Designing a minibinder against a DUF2442 protein

The target is a DUF2442 domain-containing protein from Pirellulaceae.

Target sequence: MILHILNAELAGPTSLSVRFSDGCDATVDLLPLLSGPMFEPLLNPTVFAQFTLDPVCKTICWPNGADLAPEAIRSLVPTGQEIGG

Starting binder sequence: QNYFNDNIPVKLRKPSGYVIAIWYFRNMPPPKLYIRAASKSGREALVISNVKNLDDFDVEKAVKALKEEGLDELIEAFKEAFDKAKEEEKLLQ

In silico complex, binder last:
Amino acid sequence: MILHILNAELAGPTSLSVRFSDGCDATVDLLPLLSGPMFEPLLNPTVFAQFTLDPVCKTICWPNGADLAPEAIRSLVPTGQEIGG
Amino acid sequence: QNYFNDNIPVKLRKPSGYVIAIWYFRNMPPPKLYIRAASKSGREALVISNVKNLDDFDVEKAVKALKEEGLDELIEAFKEAFDKAKEEEKLLQ
Repeated sequence: MILHILNAELAGPTSLSVRFSDGCDATVDLLPLLSGPMFEPLLNPTVFAQFTLDPVCKTICWPNGADLAPEAIRSLVPTGQEIGG
Repeated sequence: QNYFNDNIPVKLRKPSGYVIAIWYFRNMPPPKLYIRAASKSGREALVISNVKNLDDFDVEKAVKALKEEGLDELIEAFKEAFDKAKEEEKLLQ
């Protein structure tokens, strides 16, 4: 089953509360992913907050074209915290 | 520490609404390549592969996945996106 992000809400300056299509709800700090020319602008919380869900890829994206594989975001969720975060 | 300085997001959007997205995370243990193709109609394909570098990836694996999902029209777009991802990988080395 291909993993999708069903819902995302801002939870901190670099953190999102995310619901995945596999039933996982978690708050994830995306800071480890925010490096390199495409992603470093997202270190500004005002820019980070402008995320949306891309209806075709069904994942998090930003106005500058940055996006993330749902599986990469999912990999940041600790195994013991997948439910109830 | 910079876990994703090798994150290579390549996205091509076709006028028909198809999207090809490629993500390559070289610094993950193991390094992971994600290839996703999607359409507005809901057809989609996903390939996940553990490769040390993009030159080692078997492109026919992705072509087969696209054909199985009825996304044959995206094969050339995928090859274009993958070539871009390989160019980006070389710039990070």

All structures and mutation effects here come from computation, and none is measured in an experiment.

1. What do the binder mutations N5I and N7A do together? Predicted affinity stays about level, so the starting design remains the baseline, the design each variant is built on and compared with. Both positions lie in a loop near the binder's N-terminus. N5 only grazes target S35 and isoleucine makes no lasting contact, while position 7 gains a faint touch on target F39. Trading one marginal contact for another seems to matter little.

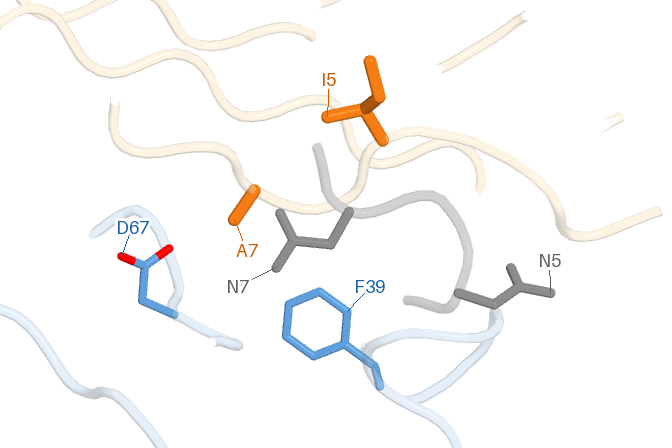
N5I and N7A near target F39 and D67, with the old binder laid onto the new pose, old side chains in gray, new ones in orange and target residues in blue. Dashes in these pictures mark polar contacts in a single prediction; a bond that most other predictions lack is treated as absent in the text.

2. What happens when W23E puts an acid in the binder's second strand? The model finds binding about as likely as before, and the baseline stands. The tryptophan lies against target D67, L68 and A69 and hydrogen-bonds to D67 and its backbone. Glutamate brings a negative charge close to D67, but it still touches target L68 and A69 and hydrogen-bonds to their backbone. Binder R36 meanwhile trades its bond to the target C57 backbone for a salt bridge with D67, so gains and losses may cancel.

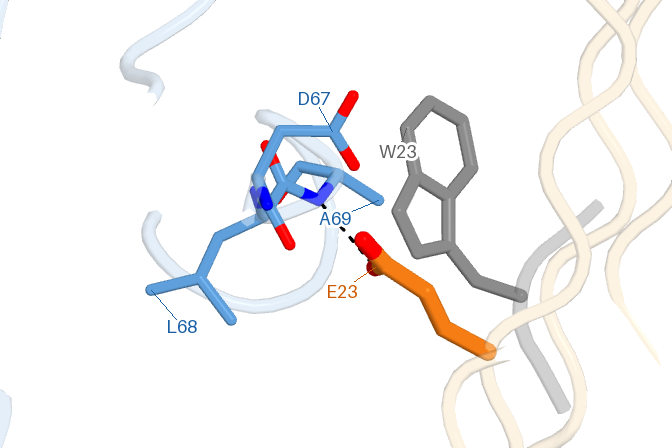
W23E beside target D67, L68 and A69.

3. How does W23F, a smaller aromatic at the same position, fare? Predicted affinity falls, and W23 stays. The model cannot place this variant with confidence, so its contacts are unknown. Phenylalanine lacks the side-chain hydrogen bonding that both tryptophan and glutamate offer the target loop around D67, which suggests that a ring alone is not enough here.

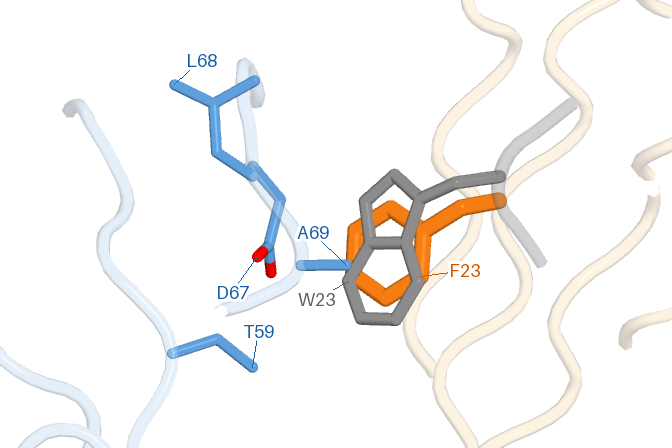
W23F with target T59, D67, L68 and A69.

4. What comes of pairing R36L with I48F? The variant is far less likely to bind, by the model, and is dropped. In the baseline, R36 on the binder's third strand hydrogen-bonds to the backbone of target L3 and C57, and I48 on the fourth strand rests against target E71. No reliable pose emerges for the variant. Leucine cannot form the arginine's bonds and phenylalanine may be too bulky, but the two effects cannot be separated.

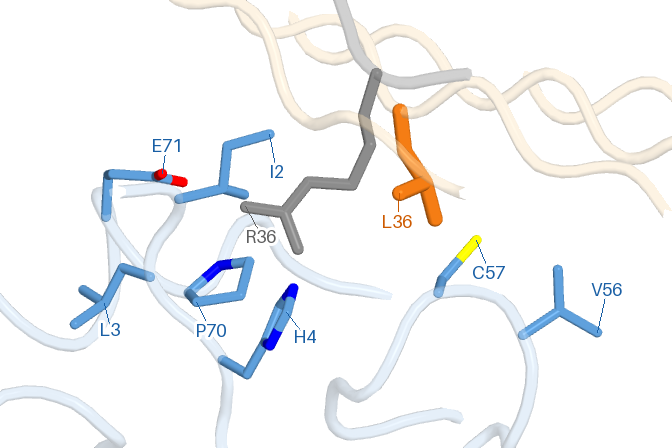
R36L, with the variant laid onto the earlier design's pose, among target residues including L3, C57 and E71.

5. What is the effect of N2S, near the start of the binder? It is expected neither to help nor to hurt, and it is not kept. Asparagine and serine are both small and polar, and each only brushes target S35 from this loop. Binder F25 gains a contact with target L68, with no evident benefit.

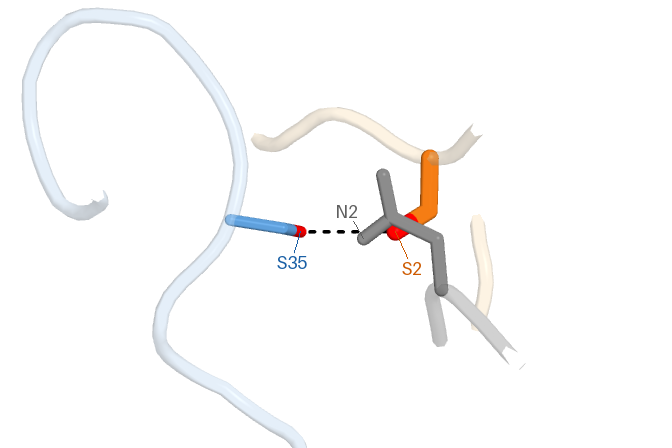
N2S next to target S35.

6. What does P9M do in the binder's first strand? Predicted affinity rises, and this variant becomes the baseline. Proline touches target F39, whereas methionine reaches both M38 and F39. A longer, flexible, nonpolar side chain plausibly covers this hydrophobic patch better. Elsewhere, binder F25 meets target L68 and binder N27 hydrogen-bonds to the target P32 backbone, although binder D6 now sits near the like charge of target E40.

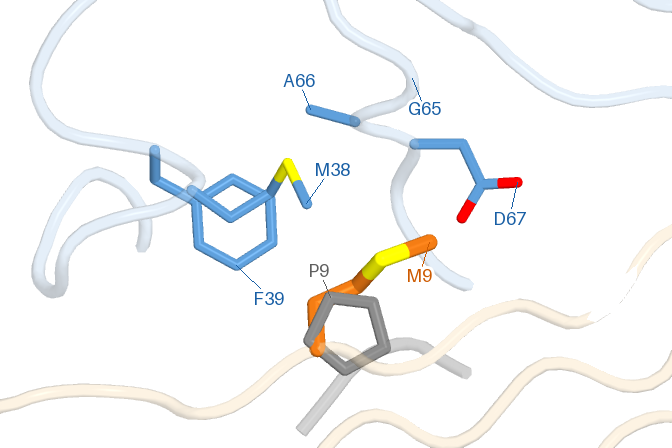
P9M among target M38, F39, G65, A66 and D67.

7. How does the binder respond to N7H in its N-terminal loop? The mutation is expected to hurt, so N7 remains. In the current baseline this asparagine is well engaged: it hydrogen-bonds to the target L33 backbone, pairs backbone to backbone with S35, and lies against S35 and F39. Histidine keeps the L33 bond and touches L33 and F39, but lets go of S35. Its larger ring may keep the two loops from fitting closely.

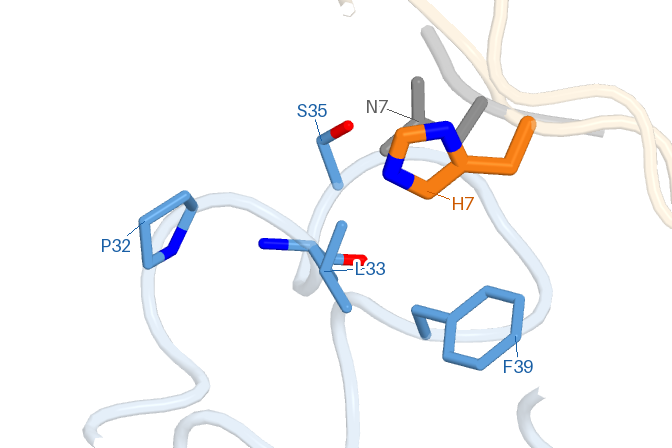
N7H with target P32, L33, S35 and F39.

8. What if F25H and S39V are made together? By the model, binding becomes less likely, and neither mutation is kept. F25, on the binder's second strand, contacts the nonpolar target residues L33, L68 and A72, of which the more polar histidine retains only A72. On the third strand, S39V removes a faint touch on target V56. The lost hydrophobic contact at position 25 looks the likelier cause, though the pair does not isolate it.

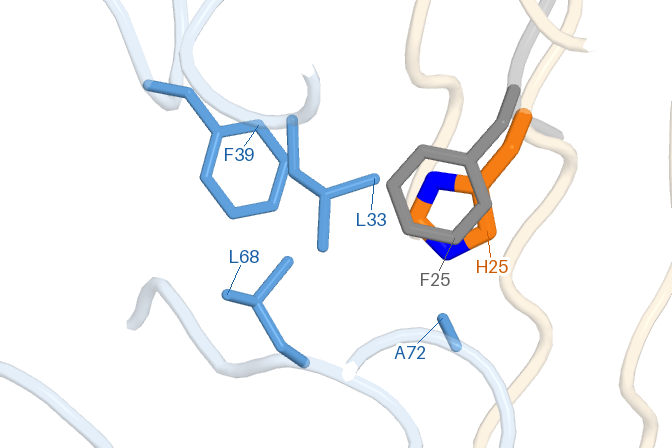
F25H facing target L33, F39, L68 and A72.

9. What follows when D6S removes a charge from the binder's N-terminal loop? Predicted affinity is essentially unchanged, and the baseline keeps D6. The aspartate rests on target G36 but lies near the negatively charged E40. Serine avoids that repulsion, yet only skims target S35 and G36, so the relief may be offset by looser contact.

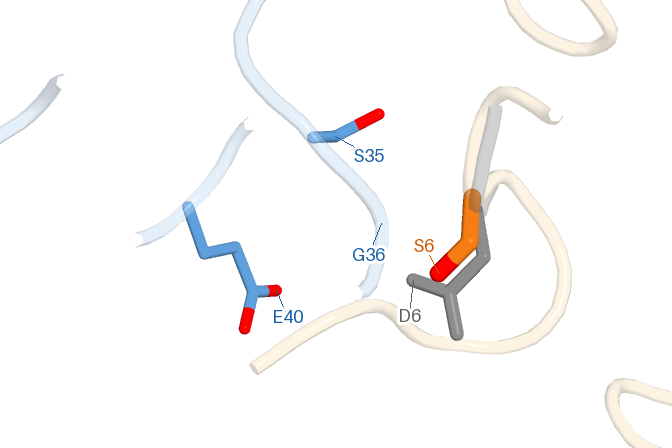
D6S near target S35, G36 and E40.

10. How do K11V and F25Y fare as a pair? They lower predicted affinity and are left out. K11, on the binder's first strand, forms a salt bridge with target D67 and a hydrogen bond to the G65 backbone, while valine hardly reaches D67. Tyrosine at binder position 25 keeps target L33 and A72 but loses L68. Binder M9 and R13 both gain contacts with target D67, apparently without making up the difference. The missing charge, the added hydroxyl on a nonpolar patch, or both could be responsible.

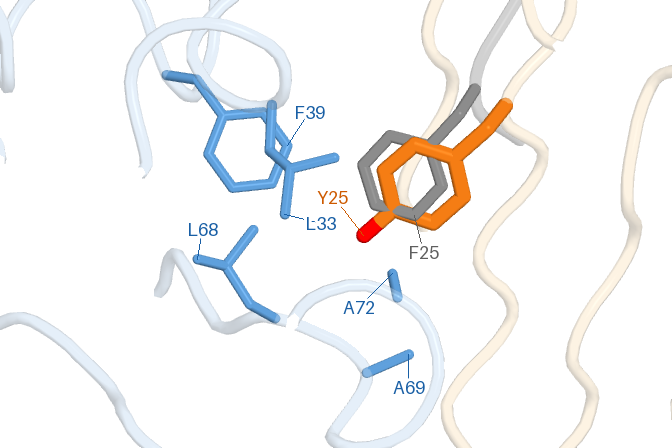
F25Y with target L33, F39, L68, A69 and A72.

11. What results from combining A21N with E80K? The model rates this variant more likely to bind, and both mutations enter the baseline. A21, on the binder's second strand, has no stable contact, whereas asparagine hydrogen-bonds to target D67. Binder M9 also extends onto target A66 and D67, and binder D6 onto target P37, while binder R36 loses target L3 and P70. Position 80, in the binder's second helix, makes no lasting contact with either side chain. The new bond is a tempting explanation, but an indirect effect of the charge reversal cannot be excluded.

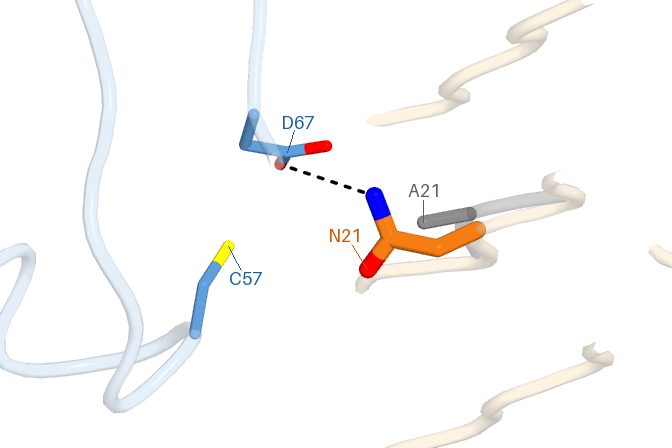
A21N beside target C57 and D67.

12. What does N27L do in the loop after the binder's second strand? Predicted affinity falls sharply, and the baseline is retained. N27 hydrogen-bonds to target S35 and to the backbone of P32. Leucine is similar in size, but its side chain cannot form these bonds, and it finds no stable contact. Binder D6, M9 and R36 lose contacts too, suggesting that the asparagine helps to seat the wider interface.

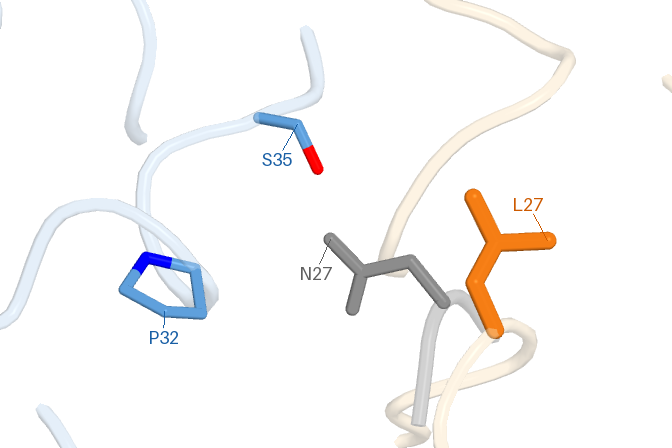
N27L near target P32 and S35.

13. What happens when M9K places a positive charge in the binder's first strand? It is expected to hurt, and methionine stays. Lysine still lies against target M38 and F39 and adds a salt bridge with D67, but it no longer touches A66. Binder K11 loses its bond to the target G65 backbone and its close fit against D67, and binder N21 loses its bond to D67. The lysine may be competing for an acid that already has partners.

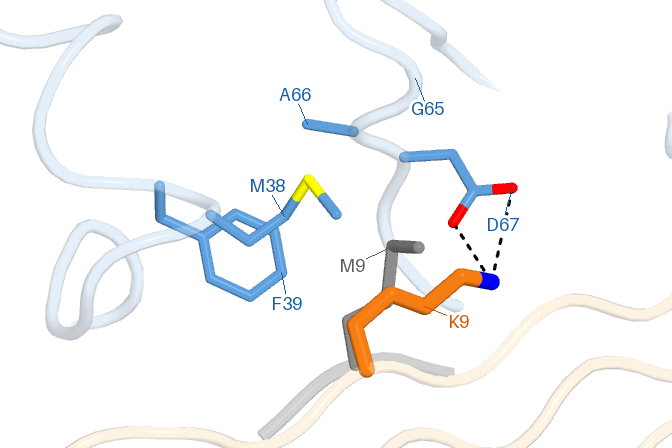
M9K among target M38, F39, G65, A66 and D67.

14. How does A85L, in the binder's second helix, affect the design? It raises predicted affinity and joins the baseline. Neither alanine nor leucine holds a contact with the target, so direct contacts do not explain the result. Binder L92 now meets target P37, while binder R36 loses a bond to the target V56 backbone. The larger side chain may adjust how the helix sits and so bring its end to the target.

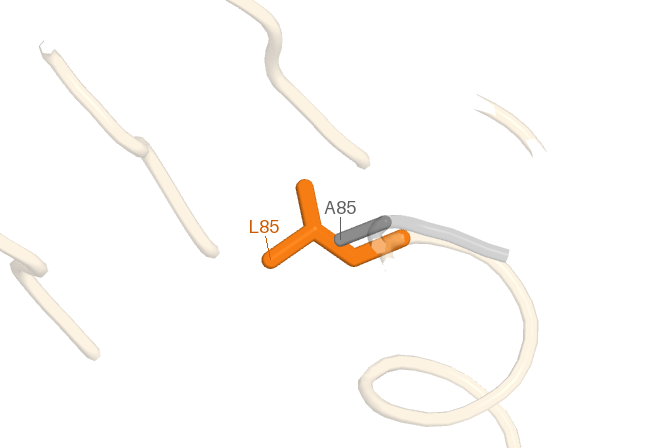
A85L, with no target residue close enough to be drawn.

15. What about E44R, a charge reversal on the binder's fourth strand? Binding is less likely, by the model, so E44 is kept. The glutamate lies against target I2 and H4 and hydrogen-bonds to H4. Arginine gives these up for a bond to the target V56 backbone and comes near the positively charged K58. Both the lost contacts and the repulsion probably count against it.

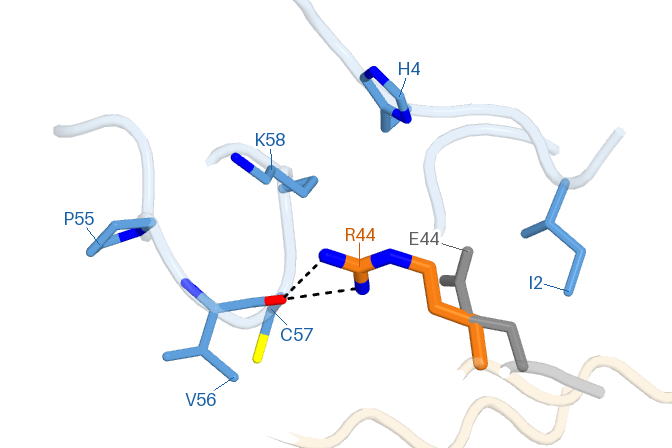
E44R with target residues including I2, H4, V56 and K58.

16. What is the outcome of Y34S on the binder's third strand? Predicted affinity drops, and the tyrosine stays. Its ring spans target A69, E71 and A72, whereas serine only just reaches A69. Binder R36 gains a bond to the target C57 backbone, but that does not seem to replace the broad surface of the ring.

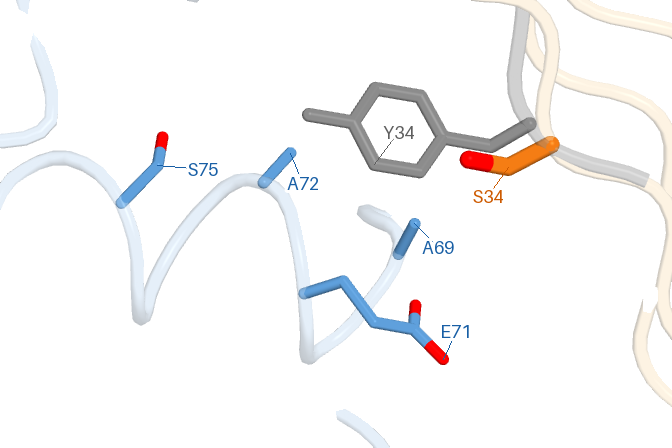
Y34S beside target A69, E71, A72 and S75.

17. How does N27L behave on the baseline that now carries A85L? It is again expected to hurt badly and is discarded. Here binder N27 hydrogen-bonds to the target P32 backbone, while leucine makes only glancing contact with P32 and S35. A large predicted loss in both backgrounds supports the inference that this loop position needs a polar group able to bond to the target backbone.

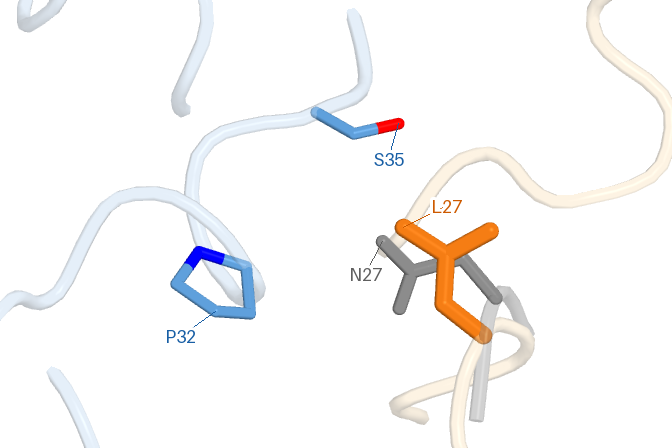
N27L alongside target P32 and S35.

18. What do two arginines, M9R and N27R, do in the binder? Predicted affinity falls steeply, leaving the baseline as it is. At position 9, arginine gives up target M38, F39 and A66 for a salt bridge with D67 and a bond to the G65 backbone. At position 27, it loses the bond to target P32 and finds no replacement. Binder N5 and D6 also part from target S35 and G36. Other substitutions at 9 and at 27 are each unfavorable alone, so both mutations may contribute.

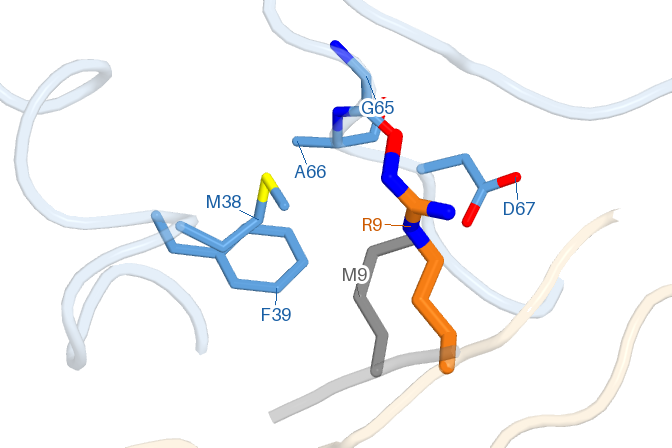
M9R among target M38, F39, G65, A66 and D67.

19. What happens with D6H and N7E, neighbors in the binder's N-terminal loop? The model finds this variant much less likely to bind, and it is not adopted. Histidine loses the aspartate's contacts with target G36 and P37 and merely brushes S35. Glutamate loses the asparagine's bonds to target L33 and S35, leaving only light touches. Binder K11 and N27 lose their bonds to the target backbone as well. The loop appears to loosen, though neither mutation can be singled out.

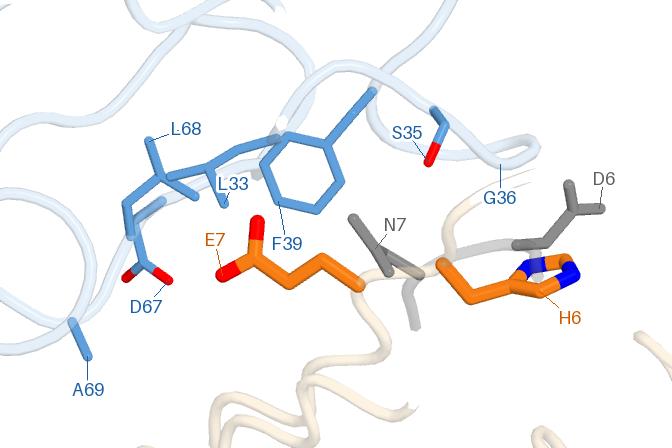
N7E and D6H with target residues including L33, S35, G36 and F39.

The best design overall is variant 14, which carries P9M, A21N, E80K and A85L. Its modelled interface is confident, and its predicted affinity is far above that of the start.

Final binder sequence: QNYFNDNIMVKLRKPSGYVINIWYFRNMPPPKLYIRAASKSGREALVISNVKNLDDFDVEKAVKALKEEGLDELIEAFKKAFDKLKEEEKLLQ

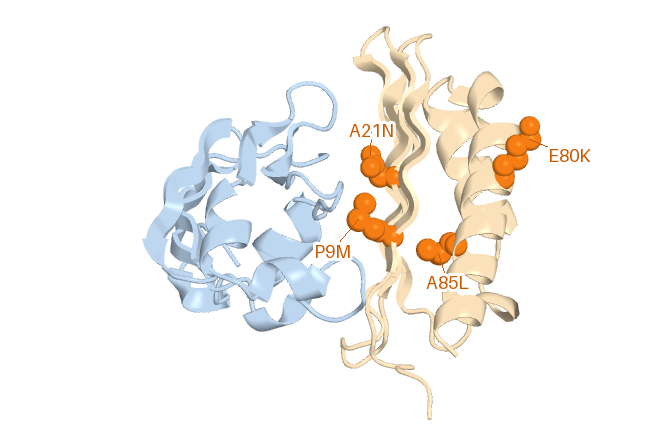
The whole final complex, with the target in pale blue, the binder in pale orange and the side chains that differ from the start as orange spheres.

What, then, does this target want from a binder? The predictions favor a sheet that covers its nonpolar patches with sizeable side chains: methionine at binder position 9 on target M38 and F39, phenylalanine at 25 on target L33, L68 and A72, and tyrosine at 34 across target A69, E71 and A72. They also favor hydrogen bonds to the exposed target backbone from P32 to S35, supplied by asparagines at binder positions 7 and 27.

Around target D67, the model favors binder K11 for a salt bridge and a side chain capable of hydrogen bonding at 23, where tryptophan and glutamate do about equally well. Toward the edges, binder R13 pairs with target D54, and binder E44 with target H4. Leucine is favored at binder position 85, probably for an indirect reason. Binder N21 and K80 are supported only as a pair, and the bond from N21 to target D67 is not among the final design's contacts.

The predictions argue against a positive charge at binder position 9 or 44, histidine at 7, phenylalanine at 23, serine at 34 and especially leucine at 27. Paired mutations add a less certain caution against more polar rings at 25 and against replacing binder K11, R36 or I48. A new salt bridge or hydrogen bond is not expected to help when it comes at the cost of a good existing fit.